# Nanobody design against a DUF2769 domain-containing protein

The starting design is a 113-residue nanobody set against a largely helical face of a DUF2769 domain-containing protein from Euryarchaeota. All structures here are computed, and every outcome is a prediction drawn from them, with nothing measured.

Target: MTNIEFNMATIGKCKCPECPVQAQSSCAMDKLDKLEKTMNYPPETTVAKEKEITSHPEHVPEAYCATGTATCPDLDSKNMCQCGTCDVWKENRLGEGEPGGYFCSKGKAP

Starting nanobody: QVQLQESGGGLVQPGGSLRLSCAASGTISNIYIIGWYRQAPGKERELVASISKRGKLKYAESVEGRFTISRDNVKNTLYLQMNSLKPEDTAMYYCRDTFYDSWGQGTQVTVSS

The two are predicted to dock like this:
């Protein structure tokens, strides 16, 4: 049983920001807009920015393998999941578990 | 955190073009916002152009229509295509990972007759 850490390394590797499953979600895009503002805010230290981001996983529309099902209601799971191209997925062999993808709709990795 | 190295600067006449490159030591597609900044002598660093992880672009008004930022995830490199260069574009140009506030060492662009 592998716990995927919800941290900036996992967030950085995640493909969900470009994933077709959430590309048309206005909810997810709005969360990405706000997240990008936090990333770009210059007076904060890296430590403060990281703490702000990782303390509010519901504001981060990615790394669902670490946090569980998305809170945005308008994702489209009929589109192709991109988790199979992600280094977190490969390095942790997440394809061998259940769920093995679509963590945004099926829950966090076992 | 990624290390960044700029190249491609030089001396060019007004109206000329240059293409700047920024090589990243880590995976450039993992950088949430990466961009080009410039600093002219006696002035503050200013944003020139940036690209987000999902591909969202931002340009300073002074360069819009003349400069194009792009990212090659296979070559792990960020580019800035600069066309129609003006003497006002003379500056040291830096590549920056905005989250870690990581900067390259810079590449000089000089536009003069």
């Amino acid at each position: 049983m592998t716990n995927i850490e919800f941290n900036m390394a996992t967030i950085g590797k995640c493909k969900c920001p470009e994933c077709p499953v959430q590309a048309q979600s206005s909810c997810a895009m709005d969360k990405l807009d706000k997240l990008e503002k936090t990333m770009n805010y210059p007076p904060e230290t890296t430590v403060a920015k990281e703490k702000e981001i990782t303390s509010h996983p519901e504001h981060v529309p990615e790394a669902y393998c670490a946090t569980g099902t998305a809170t945005c209601p308008d994702l489209d799971s009929k589109n192709m999941c991109q988790c199979g191209t992600c280094d977190v997925w490969k390095e942790n062999r997440l394809g061998e578990g259940e769920p093995g993808g679509y963590f945004c709709s099926k829950g966090k990795a076992p | 955190q990624v290390q960044l190295q700029e190249s491609g600067g030089g001396l060019v006449q007004p109206g000329g073009s240059l293409r700047l490159s920024c090589a990243a030591s880590g995976t450039i597609s993992n950088i949430y916002i990466i961009g080009w900044y410039r600093q002219a002598p006696g002035k503050e660093r200013e944003l020139v152009a940036s690209i987000s992880k999902r591909g969202k672009l931002k340009y300073a008004e002074s360069v819009e229509g003349r400069f194009t930022i792009s990212r090659d995830n296979v070559k792990n490199t960020l580019y800035l295509q600069m066309n129609s260069l003006k003497p006002e574009d003379t500056a040291m140009y830096y590549c920056r990972d905005t989250f870690y506030d990581s900067w390259g060492q810079g590449t000089q662009v000089t536009v003069s007759s």

Numbering is sequential along each chain, without an antibody scheme. In CDR1, Y32 lies against target I11, L35 and M39. In CDR2, K53, R54 and K56 form salt bridges with target E62, D33 and E36. In CDR3, F99 rests among target M8, M39 and K49. Every change is to the nanobody, and each mutant is built on and compared with the current lead, initially this design.

## Y32P + R54K

Y32 hydrogen-bonds to target E62, while R54 pairs with target D33 and E36. The mutant is predicted to bind far worse, with no reliable placement. Proline removes the phenol and lysine offers fewer hydrogen-bond donors than arginine, so either could be responsible.

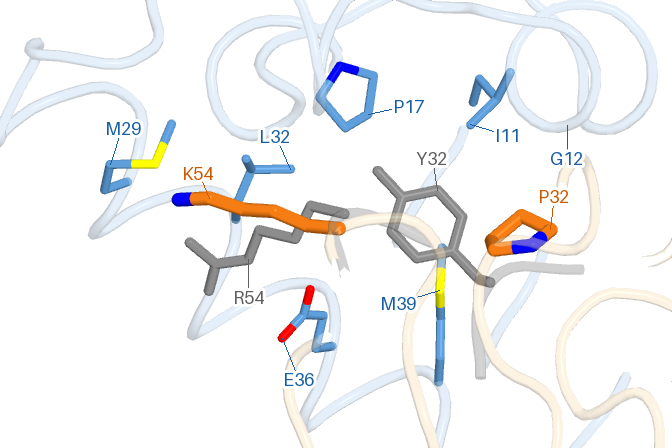
Y32P + R54K near target I11, L32 and E36, with old side chains gray, new ones orange and target residues blue. Here and below, any dashes link polar atoms that lie close in one sampled model; the text goes by what most predictions agree on, which may be fewer bonds.

## S52L + Y100R

S52 in CDR2 hydrogen-bonds to target E36, and Y100 in CDR3 grazes target M8 and T46. This pair underperforms badly in silico, leaving the complex uncertain. Leucine cannot replace the serine's bond, though the arginine may also contribute.

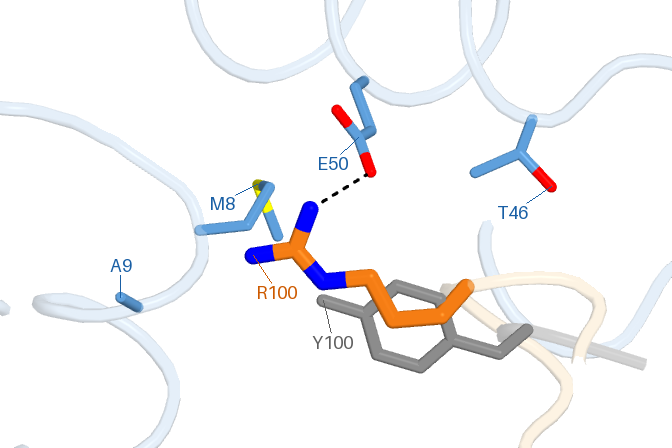
Y100R beside target M8, A9, T46 and E50.

## I33M + R54E + F99L

I33 in CDR1 touches target E36 and N40, R54 bridges the acidic pair D33 and E36, and F99 lies against target M8 and M39. Affinity is expected to fall sharply, and no dependable pose emerges. Repulsion between E54 and the target's acids is a plausible cause.

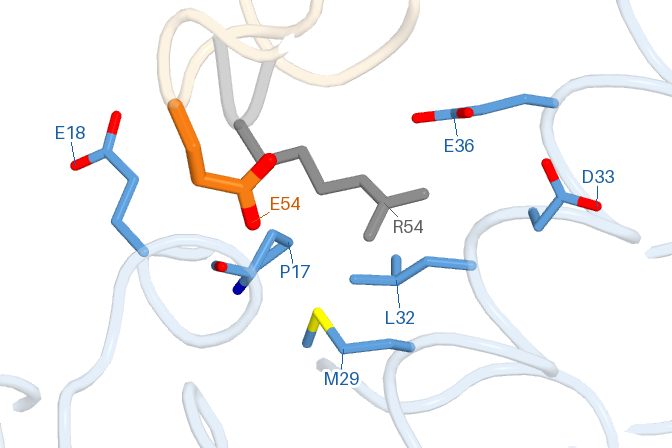
R54E with target L32, D33 and E36.

## Y32K + R96W + F99I

Y32 bonds to target E62, F99 reaches from target M8 to E50, and R96 in CDR3 has no lasting contact. The mutant is predicted to bind worse. K32 forms a salt bridge with E62 and W96 meets target P42 and P43, but I99 retains only M8 and M39. Lost aromatic packing may outweigh the gains.

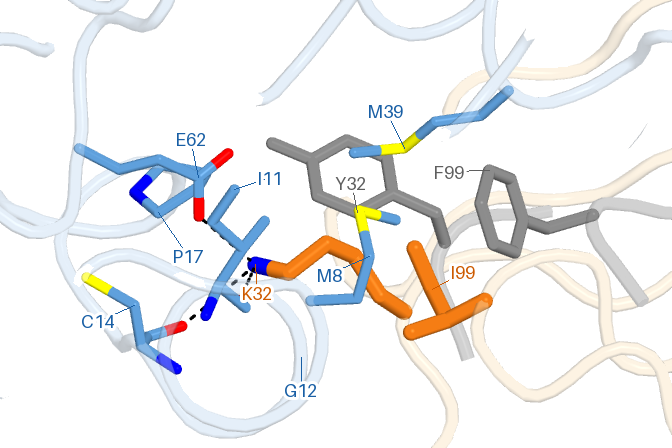
Y32K + F99I among target M8, I11, M39 and E62.

## K53S + R54K

K53 hydrogen-bonds to the backbone of target I11, G12 and C14 and pairs with E62, while R54 engages target D33 and E36. Predicted binding is far worse, with no convincing pose. Serine is probably too short for K53's partners, although R54K clouds the attribution.

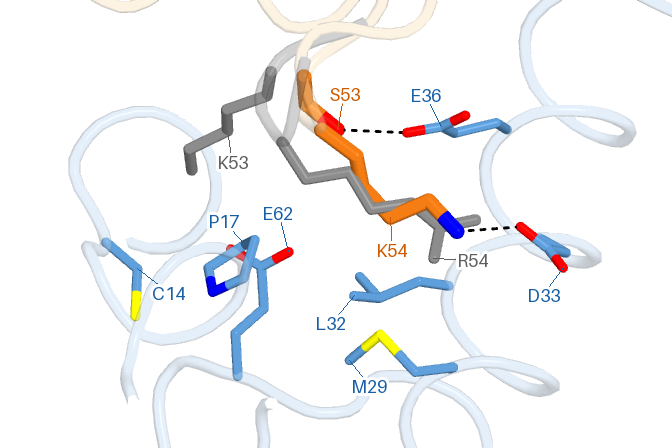
K53S + R54K near target C14, D33, E36 and E62.

## K53Y

Here only K53 changes, the lysine that meets the target backbone and E62. The mutant underperforms heavily in silico and cannot be placed reliably. The site seems to need a slender cation that can donate hydrogen bonds to backbone carbonyls.

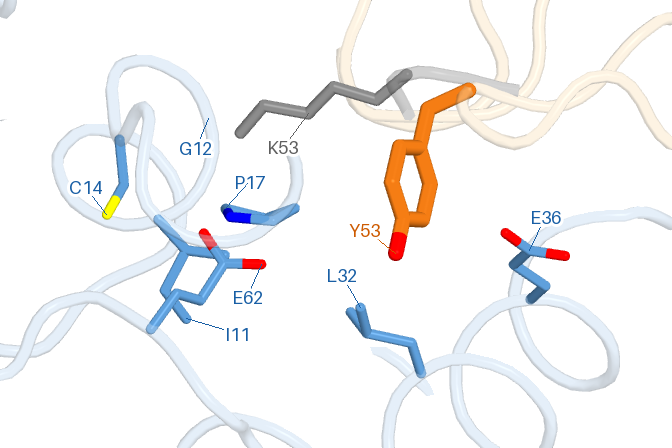
K53Y beside target I11, G12, C14 and E62.

## S52T + K53R + T98V

S52 bonds to target E36, K53 to the backbone around target G12, and the backbone of T98 in CDR3 to target K49. Predicted affinity is about unchanged, so the current lead stays. T52 touches E36 without the bond, and V98 meets target N40. R53 keeps the I11 backbone bond and E62 salt bridge, suggesting that arginine can stand in for lysine.

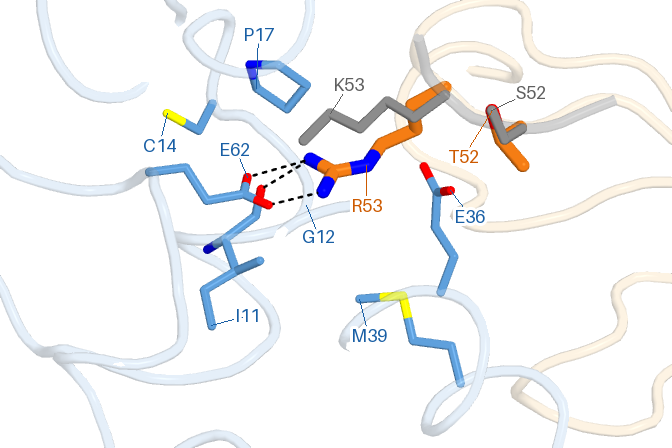
S52T + K53R with target I11, E36 and E62.

## Y32G + I33P + R54Y

Y32 and I33 cover the target's L35 to N40 stretch, and R54 pairs with D33 and E36. These changes are expected to reduce affinity greatly, and no credible complex forms. Lost packing, an altered CDR1 backbone and lost charge could all contribute.

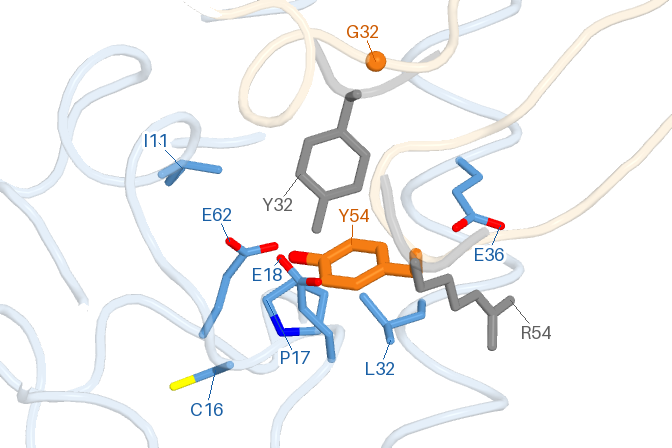
Y32G + R54Y, laid onto the earlier design's pose, near target I11, L32, E36 and E62.

## N30D + R96Q

N30 in CDR1 rests against target G12 and K13, while R96 has no consistent partner. The mutant performs about equally in silico and is not kept. D30 has the same neighbours and Q96 remains unengaged, so neither position appears decisive in this pose.

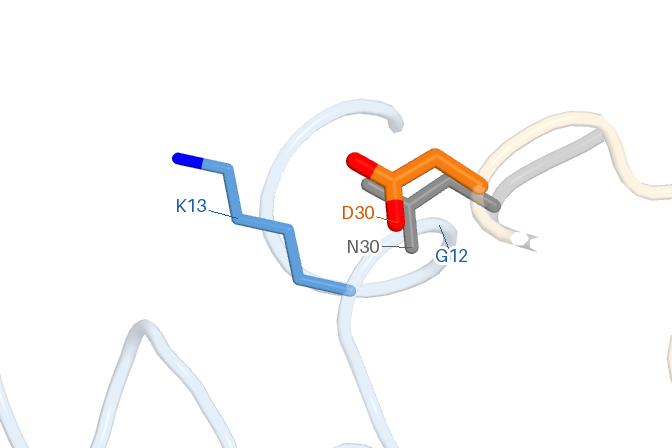
N30D beside target G12 and K13.

## Y32F + R54D + F99E

Y32 bonds to target E62, R54 pairs with D33 and E36, and F99 contacts target M8 and M39. Binding is predicted to be far worse, with the pose unresolved. Placing one carboxylate beside acids and another beside methionines is probably costly.

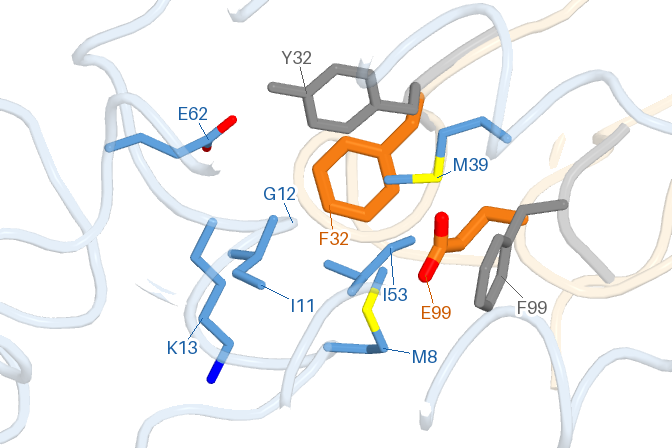
Y32F + F99E, laid onto the earlier design's pose, near target M8, M39 and E62.

## K53F

K53 links the target's I11, G12 and C14 backbone with E62. Its replacement is expected to reduce affinity severely, and no trustworthy pose results. Phenylalanine supplies neither charge nor side-chain hydrogen bonds, which likely explains its resemblance to K53Y.

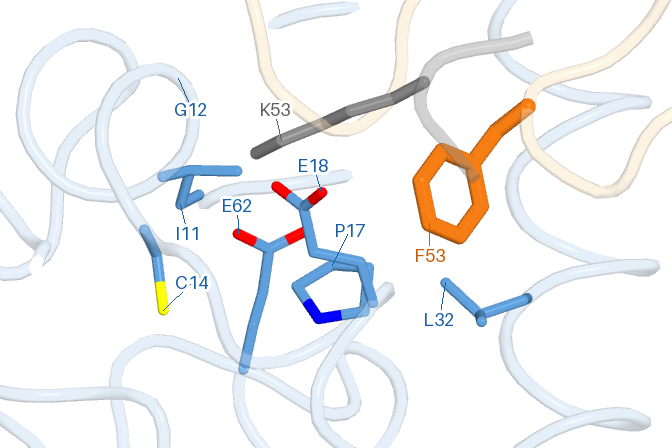
K53F with target I11, G12, C14 and E62.

## F99L

F99 touches target M8, M39, T46, K49 and E50. The mutant outperforms the current lead in silico and replaces it. L99 contacts M8 and G12 and keeps the backbone bond to K49, while nanobody framework residues Y37 and L47 now reach target N40. The smaller side chain may let the nanobody settle differently. This also points to the other changes as the trouble in I33M + R54E + F99L.

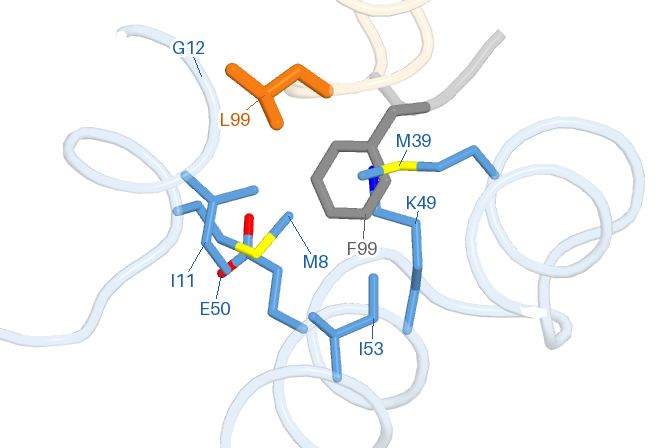
F99L among target M8, G12, M39 and K49.

## K53Q + R96L

In the current lead, K53 bonds to the backbone of target G12 and C14, and R96 to that of M39. The mutant is predicted to bind far worse and has no well-defined pose. Glutamine's lack of charge fits the pattern at position 53, but R96L may share the cost.

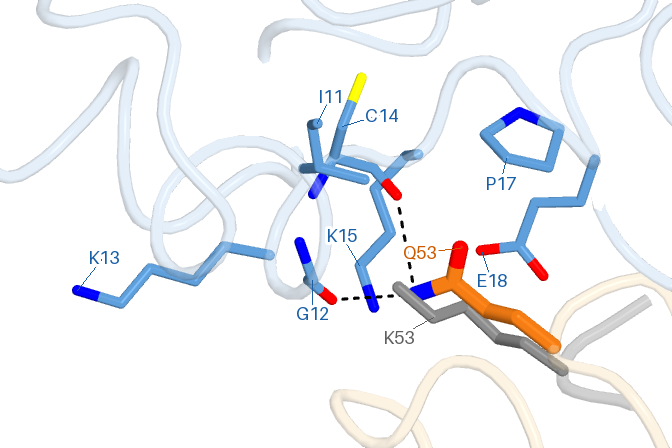
K53Q near target G12, C14 and E18.

## Y32F + K58P + Y100E

Y32 bonds to target E62, K58 in CDR2 touches target Y41, and Y100 skims target A9 and K49. Together the changes are expected to reduce affinity. F32 stays against L35 and M39 but loses E62, while P58 and E100 find no stable partners. The missing hydroxyl may matter, as may lost framework contacts with target N40.

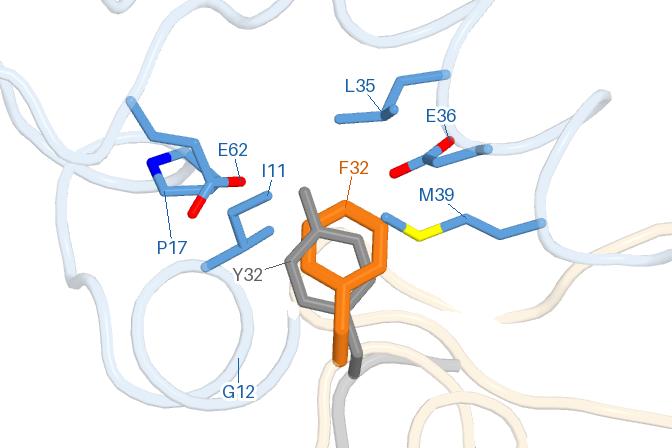
Y32F with target L35, M39 and E62.

## I33Q + T98N

I33 lies against target E36, M39 and N40, while T98 touches M39 and bonds through its backbone to K49. Predicted to bind better, this mutant becomes the current lead. Q33 adds a hydrogen bond to the E36 backbone, nanobody S52 regains its bond to E36, and N98 keeps threonine's contacts. The added polar bonds may explain the gain, though neither change is tested alone.

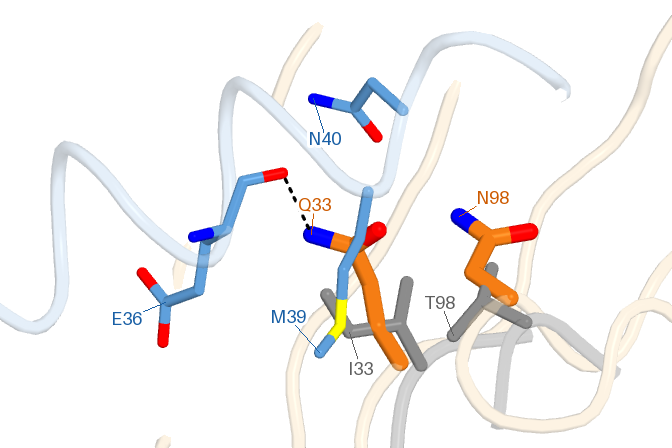
I33Q + T98N beside target E36, M39 and N40.

## N98W

N98 contacts target M39 and makes a backbone bond to K49. The mutant underperforms by a wide margin in silico. W98 reaches target I53 and bonds to the M39 backbone, but its K49 bond disappears, as does nanobody R96's bond to M39. In this pose the ring may disrupt CDR3's hydrogen bonding.

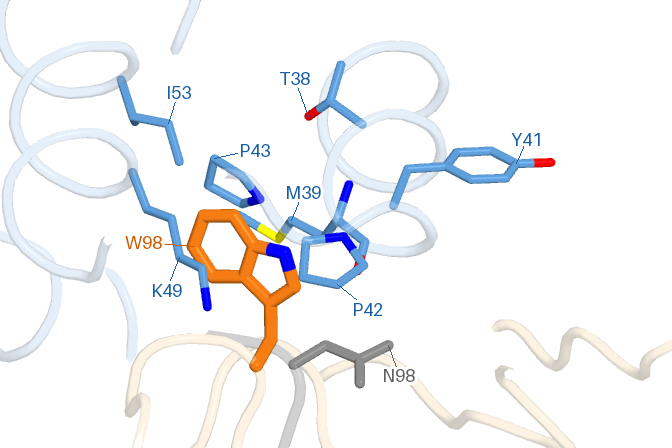
N98W among target M39, K49 and I53.

## K53Y + R54F + D101H

K53 bonds to the target G12 backbone, R54 pairs with D33 and E36, and D101 in CDR3 engages target T46 and K49. A steep loss of affinity is expected, with no reliable docking. Removing these complementary charges is the likely reason, and K53Y alone was already damaging in the starting design.

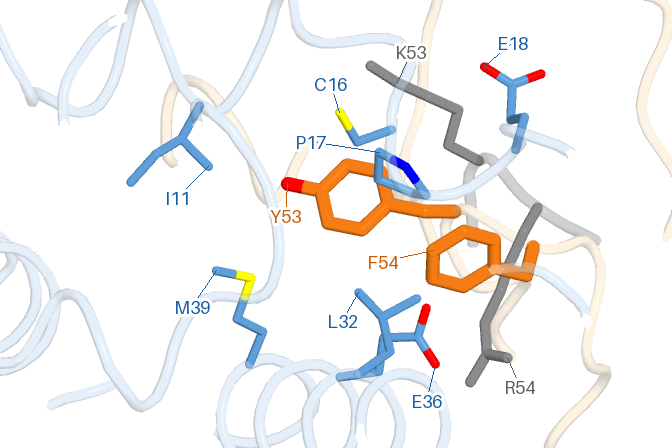
K53Y + R54F, laid onto the earlier design's pose, near target E18, L32 and E36.

## N30D + K58Y

N30 now only brushes target G12, and K58 only brushes N40. Predicted binding is about the same, and the current lead stands. D30 forms a salt bridge with target K15, while Y58 bonds to E36 and lies against K37. Lost CDR3 contacts with target P42 and M39 may offset these additions.

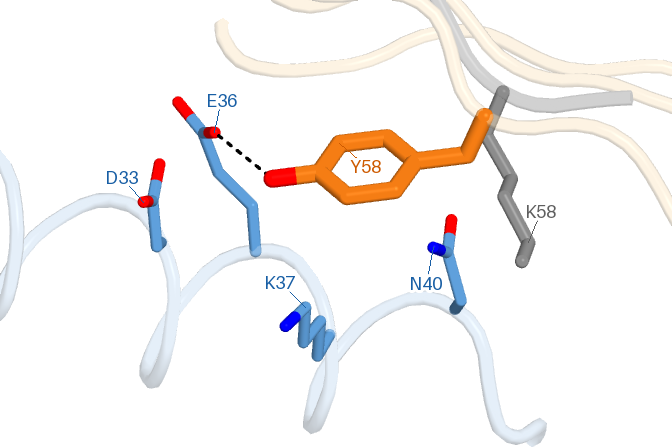
K58Y beside target E36, K37 and N40.

## N30D + K58Y + N98W

N30 and K58 sit at the fringe, near target G12 and N40, while N98 contacts M39 and K49. The combination outperforms the current lead in silico and is adopted. D30 has no persistent contact, and Y58 again engages E36 and K37. W98 now lies among target M8, I11, M39, K49 and I53 while preserving the K49 backbone bond. Since neither N98W nor the other pair helps separately, the gain appears to depend on combining them. The contacts do not reveal why the ring sits differently.

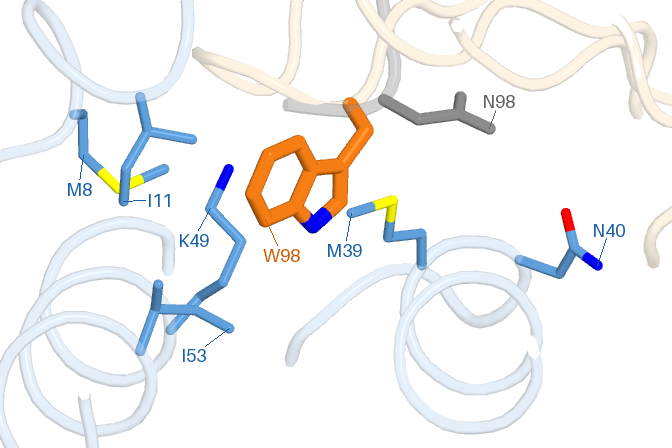
N98W among target M8, I11, M39, K49 and I53.

## The resulting design

The best design carries N30D + I33Q + K58Y + T98W + F99L relative to the start. It is predicted to bind far better, with a confidently modelled interface.

Final nanobody: QVQLQESGGGLVQPGGSLRLSCAASGTISDIYQIGWYRQAPGKERELVASISKRGKLYYAESVEGRFTISRDNVKNTLYLQMNSLKPEDTAMYYCRDWLYDSWGQGTQVTVSS

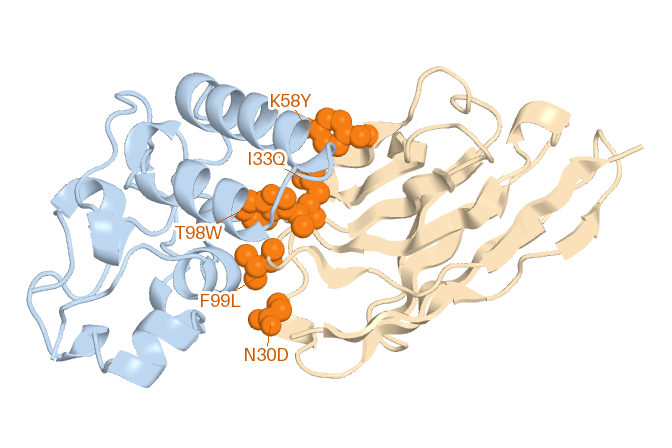
The whole final complex, with the target pale blue, the nanobody pale orange and side chains that differ from the start as orange spheres.

## What the target wants

The predictions favor positive charge in CDR2. Position 53 suits lysine, or apparently arginine, facing the target backbone around G12, and aromatics there are strongly disfavored. R54 and K56 complement target D33 and E36. Every mutant replacing R54 fares far worse, even with lysine, although each also carries other changes.

Around target E36, N40 and E62, the models favor hydrogen-bonding side chains: nanobody Y32, Q33, Y37, S52 and Y58. The nonpolar patch of target M8, I11, M39 and I53 suits L99 and W98, with tryptophan favored only alongside D30 and Y58. Target K49 is held by the CDR3 backbone and D101.

The predictions argue against acids at 54 or 99, removing the charge at 53, and adding CDR3 bulk at the expense of its hydrogen bonds.